Scientist: The target is a PKD domain-containing protein from Methanococcoides vulcani, possibly just a portion of it. Its site spans strands and loops, mixing hydrophobic side chains with threonines and charged residues.

Target sequence: YTVNLTVSNGNGTDTQIKTNYITVIESVMPVADFTANVTEGIAPLTVAFTDNSTDAISWAWDIDDNGTVDYTTQNPVHTYTIPGLYTVNLTVSNGNGTDTKTITDYITVIEPVMPVADFTANVTEGIAPLTVA

Starting antibody Fv: VH: EVQLQESGPSLVKPSQTLSLTCSVTGDSVSSGKWSWIRKFPGNKLEYMGYIDHDGDTYYHPSLKSRISITRDTSKNQHYLQLSSVTTEDTATYYCANTKRGYWGEGTLVTVSA VL: DIVLTQSPATLSVTPGDSVSLSCRASQSVDVKLHWYQQKSHESPRLLIKYVNQLQSGIPSRFSGSGSGTDFTLSINSVETEDFGMYFCQQTKSLPYTFGGGTKLEIK

Co-folded model of the target and the binder:
């Protein structure tokens, strides 16, 4: 940028023209980014999330996209106990603003498979139903 | 209701580039993984590759030098390009989001002189 | 690549019969094995995810079992609408792979 600068003090005024005199220092907006150590497994599934954000000083994790912040730590660990597909949001902030990254269907939690009884009596008593209508 | 529809030429000459479009309604192509799968004569299915939520791609190793999967989020479409085709690329091509069980209707592409 | 071998290649049955279709993996796929049905001139239809999770809208006469390398799709009392191709798919390792299919046809 070329800028005309006029400065004043109690003694006088000076005006100077400088090409490239002012380097515009942008306020740095945060950029949300994250990964997980695993994205798929049988319930209960423990997932360690890693923050990869730039210029962030605070973190808000919604690990099931229900609108509630679940963690405010930088690298949370969460255990999913209910099978399903989970969308994960990370909102980060600094003094200049916020940014949110959403990864839809990021974590897949699989229902455990029960062993098939191979005895002719085929006792299913106490076996959790694994078939979902 | 999510719907996927393939479009593109049904006949391509050898050495040319096959270009297909998948139009998605009811879901966003920036959401999840969107795949291309083809079915050869004789009922053999091949998973060709995908584009994910970040726009990162995976390609089957046998196709890696010839395949490109891209997207346009403003049109809610993703695309397959397969270069240097031969008659062995004759197949029905499907776009899909297999995690959700969404499949397009499929389009038969014949490669012949 | 993980090879999925389906057997038999063709299964001829009368409506009302109960059948089992086999899918064998060349190495463990844990529970990441899925089943598709494909009728003539249709796209594949997901029946079962993760071995035994029956998908919405799929009749309860379909069921799945197995783990590791050996998997079975069972159809209790086959109906005329069930004839067509059946494929297994693994999603344990890229490239994801499909079996060669079993054709279920009327006797």

How do they meet?

Colleague: All structures and outcomes here are computed predictions, untested by experiment. Numbering runs sequentially along each chain.

Heavy-chain Ser31 and Lys99 hydrogen-bond to target Thr104 and Thr108 respectively, and heavy-chain His53 rests against target Ile103. Salt bridges join heavy-chain Asp54 to target Lys101 and heavy-chain Arg100 to target Asp105. Light-chain Tyr50 hydrogen-bonds to target Glu40 and lies against target Thr108 and Ile110, while light-chain Val31 meets target Ile42, Ile110 and Val113.

Scientist: Does light-chain Leu54 to Tyr damage binding?

Colleague: It doesn't; predicted binding is stable. Neither side chain makes lasting contact with the target from this CDR-L2 position, so the ring seems to add nothing. The starting design remains the current lead.

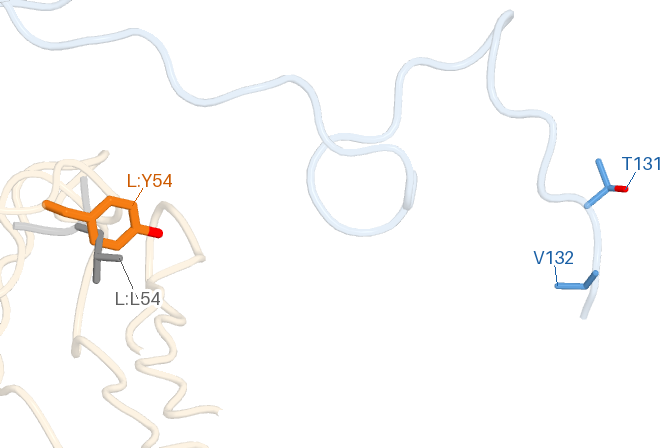
Light-chain Leu54 to Tyr, with the old side chain gray, the new one orange, and target Thr131 and Val132 blue. Each close-up shows one of several predicted models, with close polar atoms joined by dashes; only those that persist from model to model count as bonds in the text.

Scientist: Up, down, or flat: binding after light-chain Gln53 to Tyr?

Colleague: Far down, in the prediction. This CDR-L2 glutamine only grazes target Ile110 and Glu111, yet with tyrosine the antibody cannot be placed reliably. Losing such faint contacts hardly explains that, though the rigid ring may be too bulky here. The mutation is dropped.

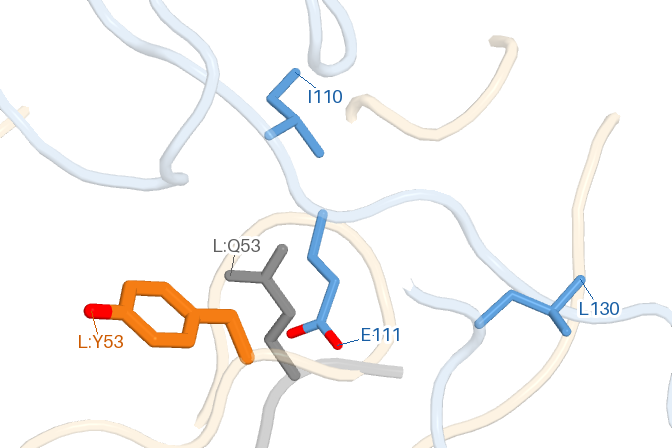
Light-chain Gln53 to Tyr, with target Ile110, Glu111 and Leu130.

Scientist: Would the antibody bind better or worse with heavy-chain Arg100 to Lys, plus light-chain Tyr50 to His and Asn52 to Ile?

Colleague: Much worse, as modelled, with no dependable binding arrangement. In the current lead, the CDR-H3 arginine touches target Leu85 and pairs with target Asp105, the tyrosine bonds to target Glu40, and the asparagine brushes target Val113. Lysine keeps the charge but changes the bonding geometry, and histidine has less reach than tyrosine. Any of the mutations could be responsible, and none is kept.

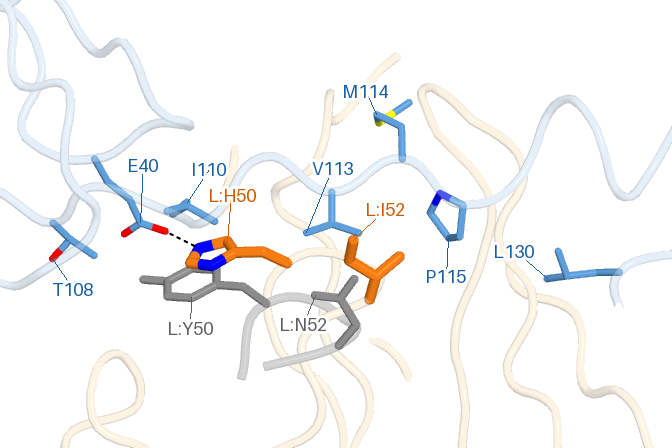
Light-chain Tyr50 to His and Asn52 to Ile, with target residues including Glu40, Thr108, Ile110 and Val113.

Scientist: Briefly, what is the binding consequence of heavy-chain Gly32 to Ala?

Colleague: A large predicted improvement. Both residues only skim target Thr104 from CDR-H1, but their surroundings change. Heavy-chain Ser31 gains a backbone-to-backbone hydrogen bond with that threonine, and heavy-chain Lys99 trades its bond to target Thr108 for one to the backbone of target Asp105. Alanine allows fewer backbone conformations than glycine, so it may steady the loop in a shape that suits this stretch. This design becomes the current lead.

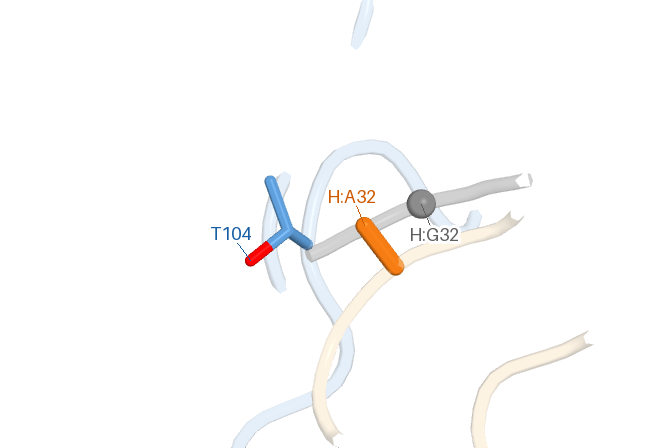
Heavy-chain Gly32 to Ala, with target Thr104.

Scientist: What do heavy-chain Asp27 to Thr, light-chain Gln53 to Thr and light-chain Thr91 to Ser do to the strength of the complex?

Colleague: They are predicted to strengthen it. Heavy-chain position 27 grazes target Thr104 before and after. Light-chain Thr53 keeps a faint contact with target Glu111 but loses the one with Ile110, and light-chain position 91, in CDR-L3, has no persistent contact either way. These contacts don't explain the gain or single out a mutation. All three enter the current lead.

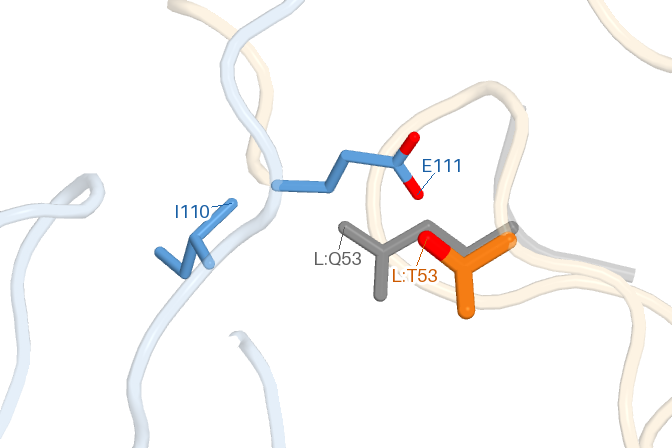
Light-chain Gln53 to Thr, with target Ile110 and Glu111.

Scientist: Do heavy-chain Ser31 to Thr, heavy-chain Asp54 to Tyr and light-chain Tyr50 to Asp leave binding unchanged?

Colleague: No, predicted binding drops sharply, and the antibody's placement becomes uncertain. Threonine retains a hydroxyl like the one serine offers target Thr104. However, replacing heavy-chain Asp54 removes the charge that pairs with target Lys101, even if it eases repulsion from nearby target Asp33. Light-chain Asp50 also puts an acid where tyrosine bonds to target Glu40. Either charge change could hurt, and the current lead stands.

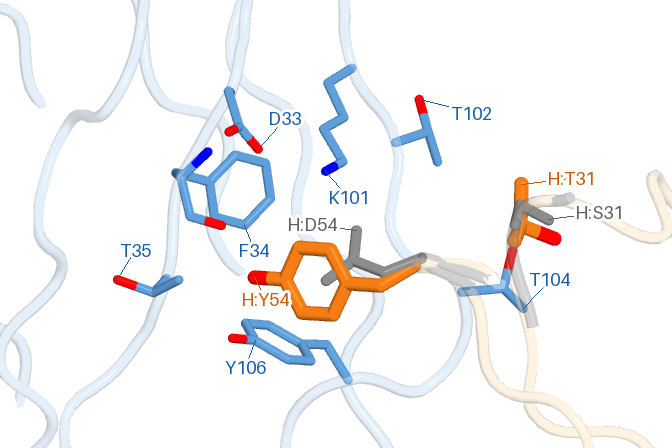
Heavy-chain Asp54 to Tyr and Ser31 to Thr, overlaid on the earlier pose, with target residues including Asp33, Lys101, Thr102 and Thr104.

Scientist: Does light-chain Tyr50 to Lys, by itself, damage binding?

Colleague: It does; computed binding suffers badly, and no trustworthy pose emerges. Lysine could in principle pair with target Glu40, but it lacks the broad ring that covers target Thr108 and Ile110. A complementary charge apparently cannot replace tyrosine's combination of shape and hydrogen bonding. Tyrosine stays.

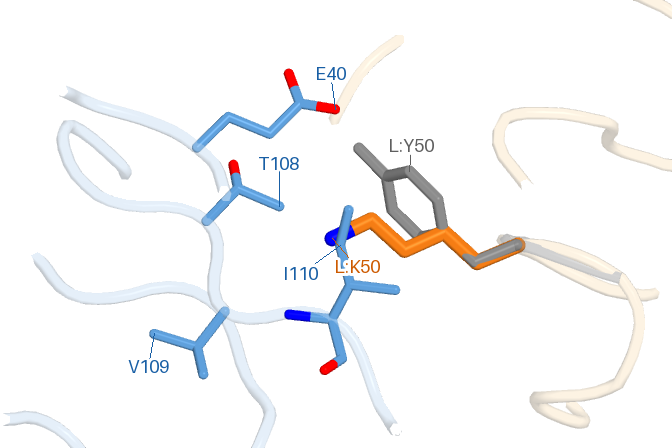
Light-chain Tyr50 to Lys, overlaid on the earlier pose, with target Glu40, Thr108, Val109 and Ile110.

Scientist: Is binding up, down, or flat after heavy-chain His53 to Ile and Lys99 to Met?

Colleague: Down by a wide margin, the prediction says, with no settled placement. In the current lead, the CDR-H2 histidine lies against target Ile103 and Tyr106, and the lysine bonds to the backbone of target Asp105. Methionine's side chain cannot donate that bond, and branched isoleucine may fit less well than a flat ring. Their effects can't be separated, and both are discarded.

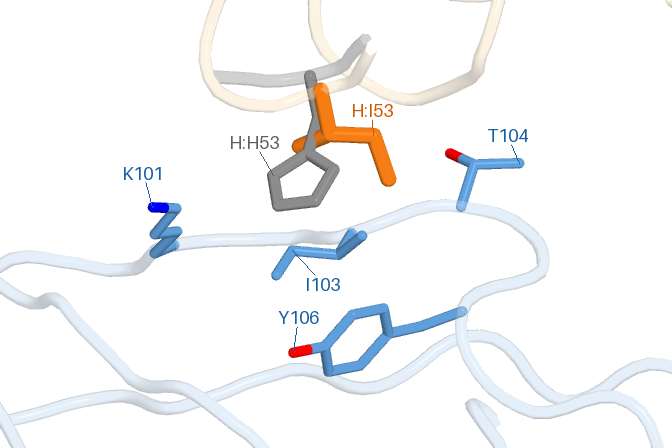
Heavy-chain His53 to Ile, overlaid on the earlier pose, with target Lys101, Ile103, Thr104 and Tyr106.

Scientist: Would the antibody bind better or worse with heavy-chain Ser31 to Thr alone?

Colleague: Better, as modelled. Threonine preserves serine's hydrogen bonding to target Thr104, including the backbone pairing, and adds contact with target Thr102. Heavy-chain Ala32 also settles against target Thr104. The extra methyl group probably makes a snugger fit, which suggests the earlier combination containing this mutation suffers from its other changes. This design is now the current lead.

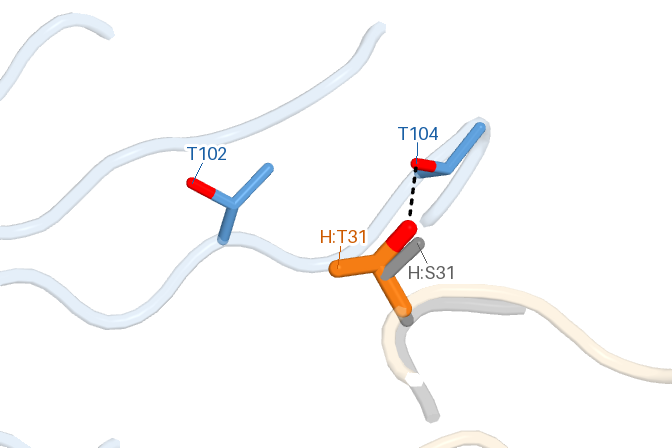
Heavy-chain Ser31 to Thr, with target Thr102 and Thr104.

Scientist: What is the expected binding consequence of light-chain Ser93 to Glu?

Colleague: None. Neither residue engages the target consistently from this CDR-L3 position, so the new charge presumably has little to attract or repel. The current lead keeps serine.

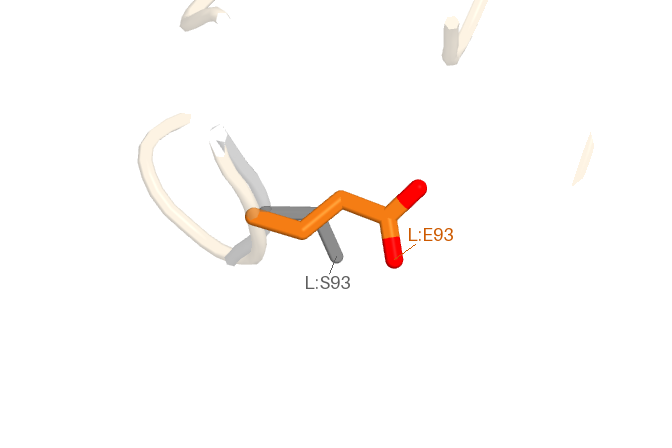
Light-chain Ser93 to Glu, with no target residue near enough to draw.

Scientist: What does heavy-chain Ser28 to Pro do to the strength of the complex?

Colleague: Nothing notable is predicted. Proline restricts the backbone, but this part of CDR-H1 has no sustained target contact with either residue. It seems tolerated, though it isn't carried forward.

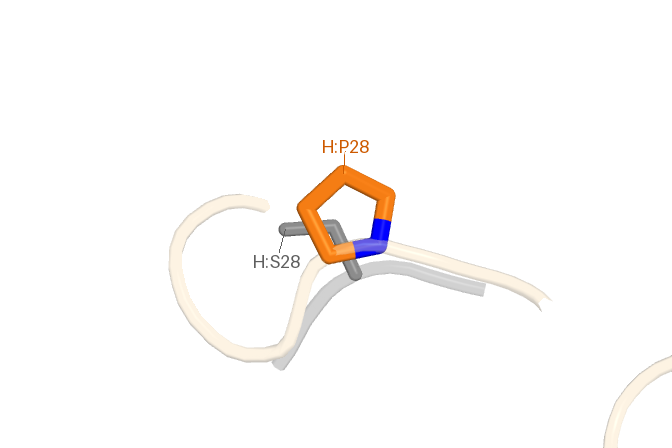
Heavy-chain Ser28 to Pro, with no target residue within drawing range.

Scientist: Do light-chain Tyr50 to Ser and Asn52 to Gly leave binding unchanged?

Colleague: No, modelled binding falls steeply, and the pose shifts. Serine keeps none of tyrosine's contacts with target Glu40, Thr108 and Ile110, and glycine loses asparagine's light touch on target Val113. Light-chain Val31 also leaves that valine. Serine is probably too short to stand in for tyrosine despite its hydroxyl, and glycine may loosen the loop as well. Neither is kept.

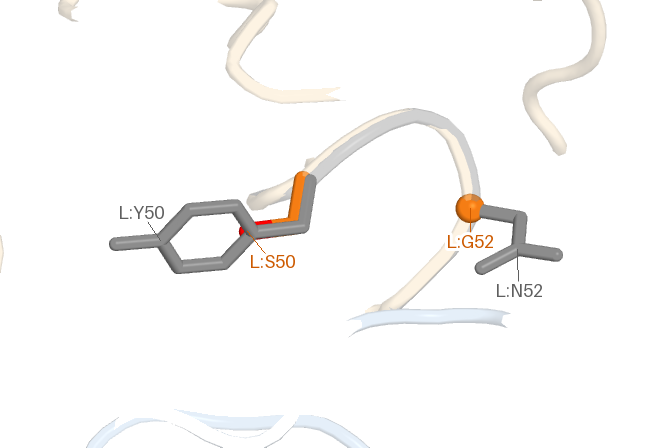
Light-chain Tyr50 to Ser and Asn52 to Gly, with the old binder overlaid on the new pose and no target residue near enough to draw.

Scientist: Do heavy-chain Ser30 to Ala and light-chain Asn52 to Gln damage binding?

Colleague: They don't; predicted binding improves. Where asparagine only brushes target Val113, the longer glutamine rests against it and hydrogen-bonds to the backbone of target Glu111 and Pro112. Light-chain Thr53 gains a bond to target Glu111, although light-chain Val31 loses contact with target Val113. Heavy-chain position 30 has no regular contact before or after. Glutamine's reach is a plausible explanation, but it isn't tested alone. Both mutations join the current lead.

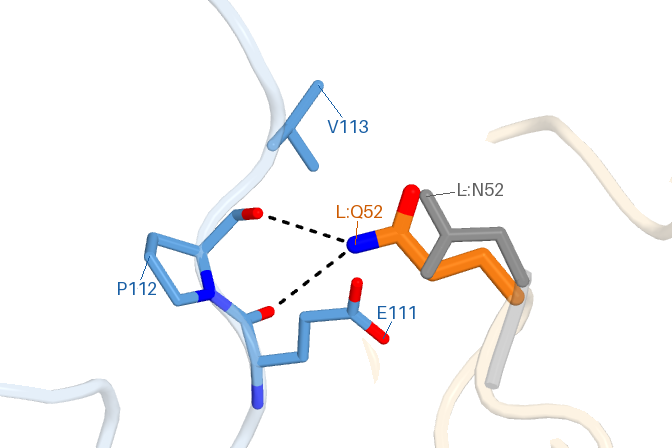
Light-chain Asn52 to Gln, with target Glu111, Pro112 and Val113.

Scientist: Up, down, or flat: binding after heavy-chain Thr31 to His, Ala32 to Leu and Lys99 to Trp?

Colleague: Far down, by prediction, and the binding arrangement is unresolved. In the current lead, the threonine and alanine fit closely against target Thr104, and the lysine bonds to the backbone of target Asp105. Larger side chains may crowd this stretch and disrupt its hydrogen bonds, though no single mutation can be blamed. All are dropped.

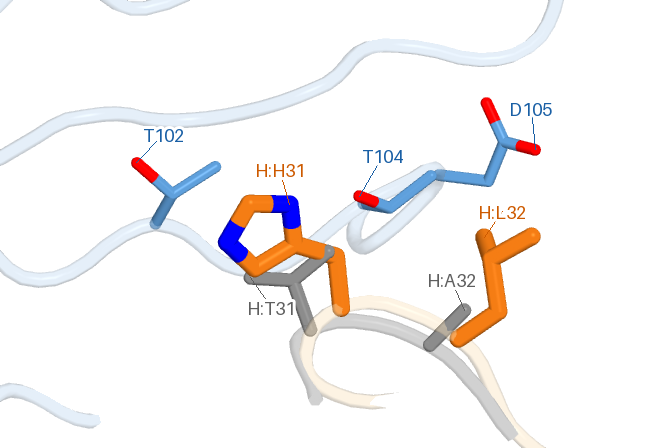
Heavy-chain Thr31 to His and Ala32 to Leu, overlaid on the earlier pose, with target Thr102, Thr104 and Asp105.

Scientist: Which design is best overall?

Colleague: The current lead, which has a confidently modelled interface and is predicted to bind far better than the start. It carries heavy-chain Asp27 to Thr, Ser30 to Ala, Ser31 to Thr and Gly32 to Ala, with light-chain Asn52 to Gln, Gln53 to Thr and Thr91 to Ser.

Its sequence is: VH: EVQLQESGPSLVKPSQTLSLTCSVTGTSVATAKWSWIRKFPGNKLEYMGYIDHDGDTYYHPSLKSRISITRDTSKNQHYLQLSSVTTEDTATYYCANTKRGYWGEGTLVTVSA VL: DIVLTQSPATLSVTPGDSVSLSCRASQSVDVKLHWYQQKSHESPRLLIKYVQTLQSGIPSRFSGSGSGTDFTLSINSVETEDFGMYFCQQSKSLPYTFGGGTKLEIK

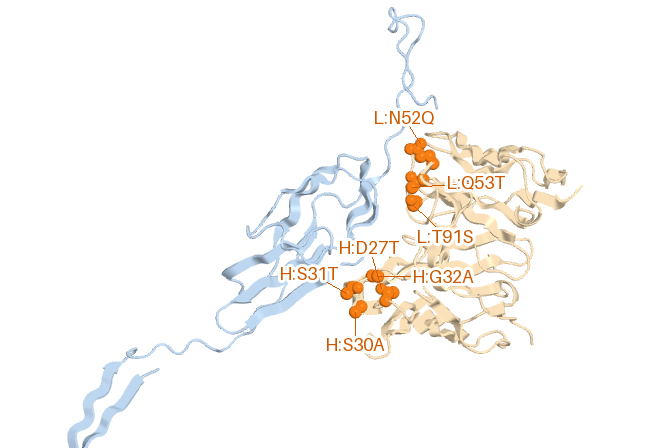
The whole final complex, with the target pale blue, the binder pale orange, and side chains that differ from the start as orange spheres.

Scientist: So what does this target want from a binder?

Colleague: The predictions favor compact residues against target Thr102 and Thr104: heavy-chain Thr31, with its hydroxyl and methyl, and heavy-chain Ala32. They also favor light-chain Tyr50, whose ring covers target Thr108 and Ile110 while it bonds to target Glu40. Single mutations support each of these choices.

With less direct evidence, they favor a long amide at light-chain 52 and a small hydroxyl at light-chain 53, facing the target loop from Glu111 to Val113. Heavy-chain His53 supplies a ring for target Ile103, and heavy-chain Lys99 a donor for the backbone of target Asp105. Complementary charges complete the interface: heavy-chain Asp54 with target Lys101, heavy-chain Arg100 with target Asp105, and light-chain Lys32 with target Glu40.

The predictions argue against replacing light-chain Tyr50 or putting tyrosine at light-chain 53. More tentatively, they discourage bulky residues at heavy-chain 31 and 32, and removing the charged side chains at heavy-chain 54 and 99.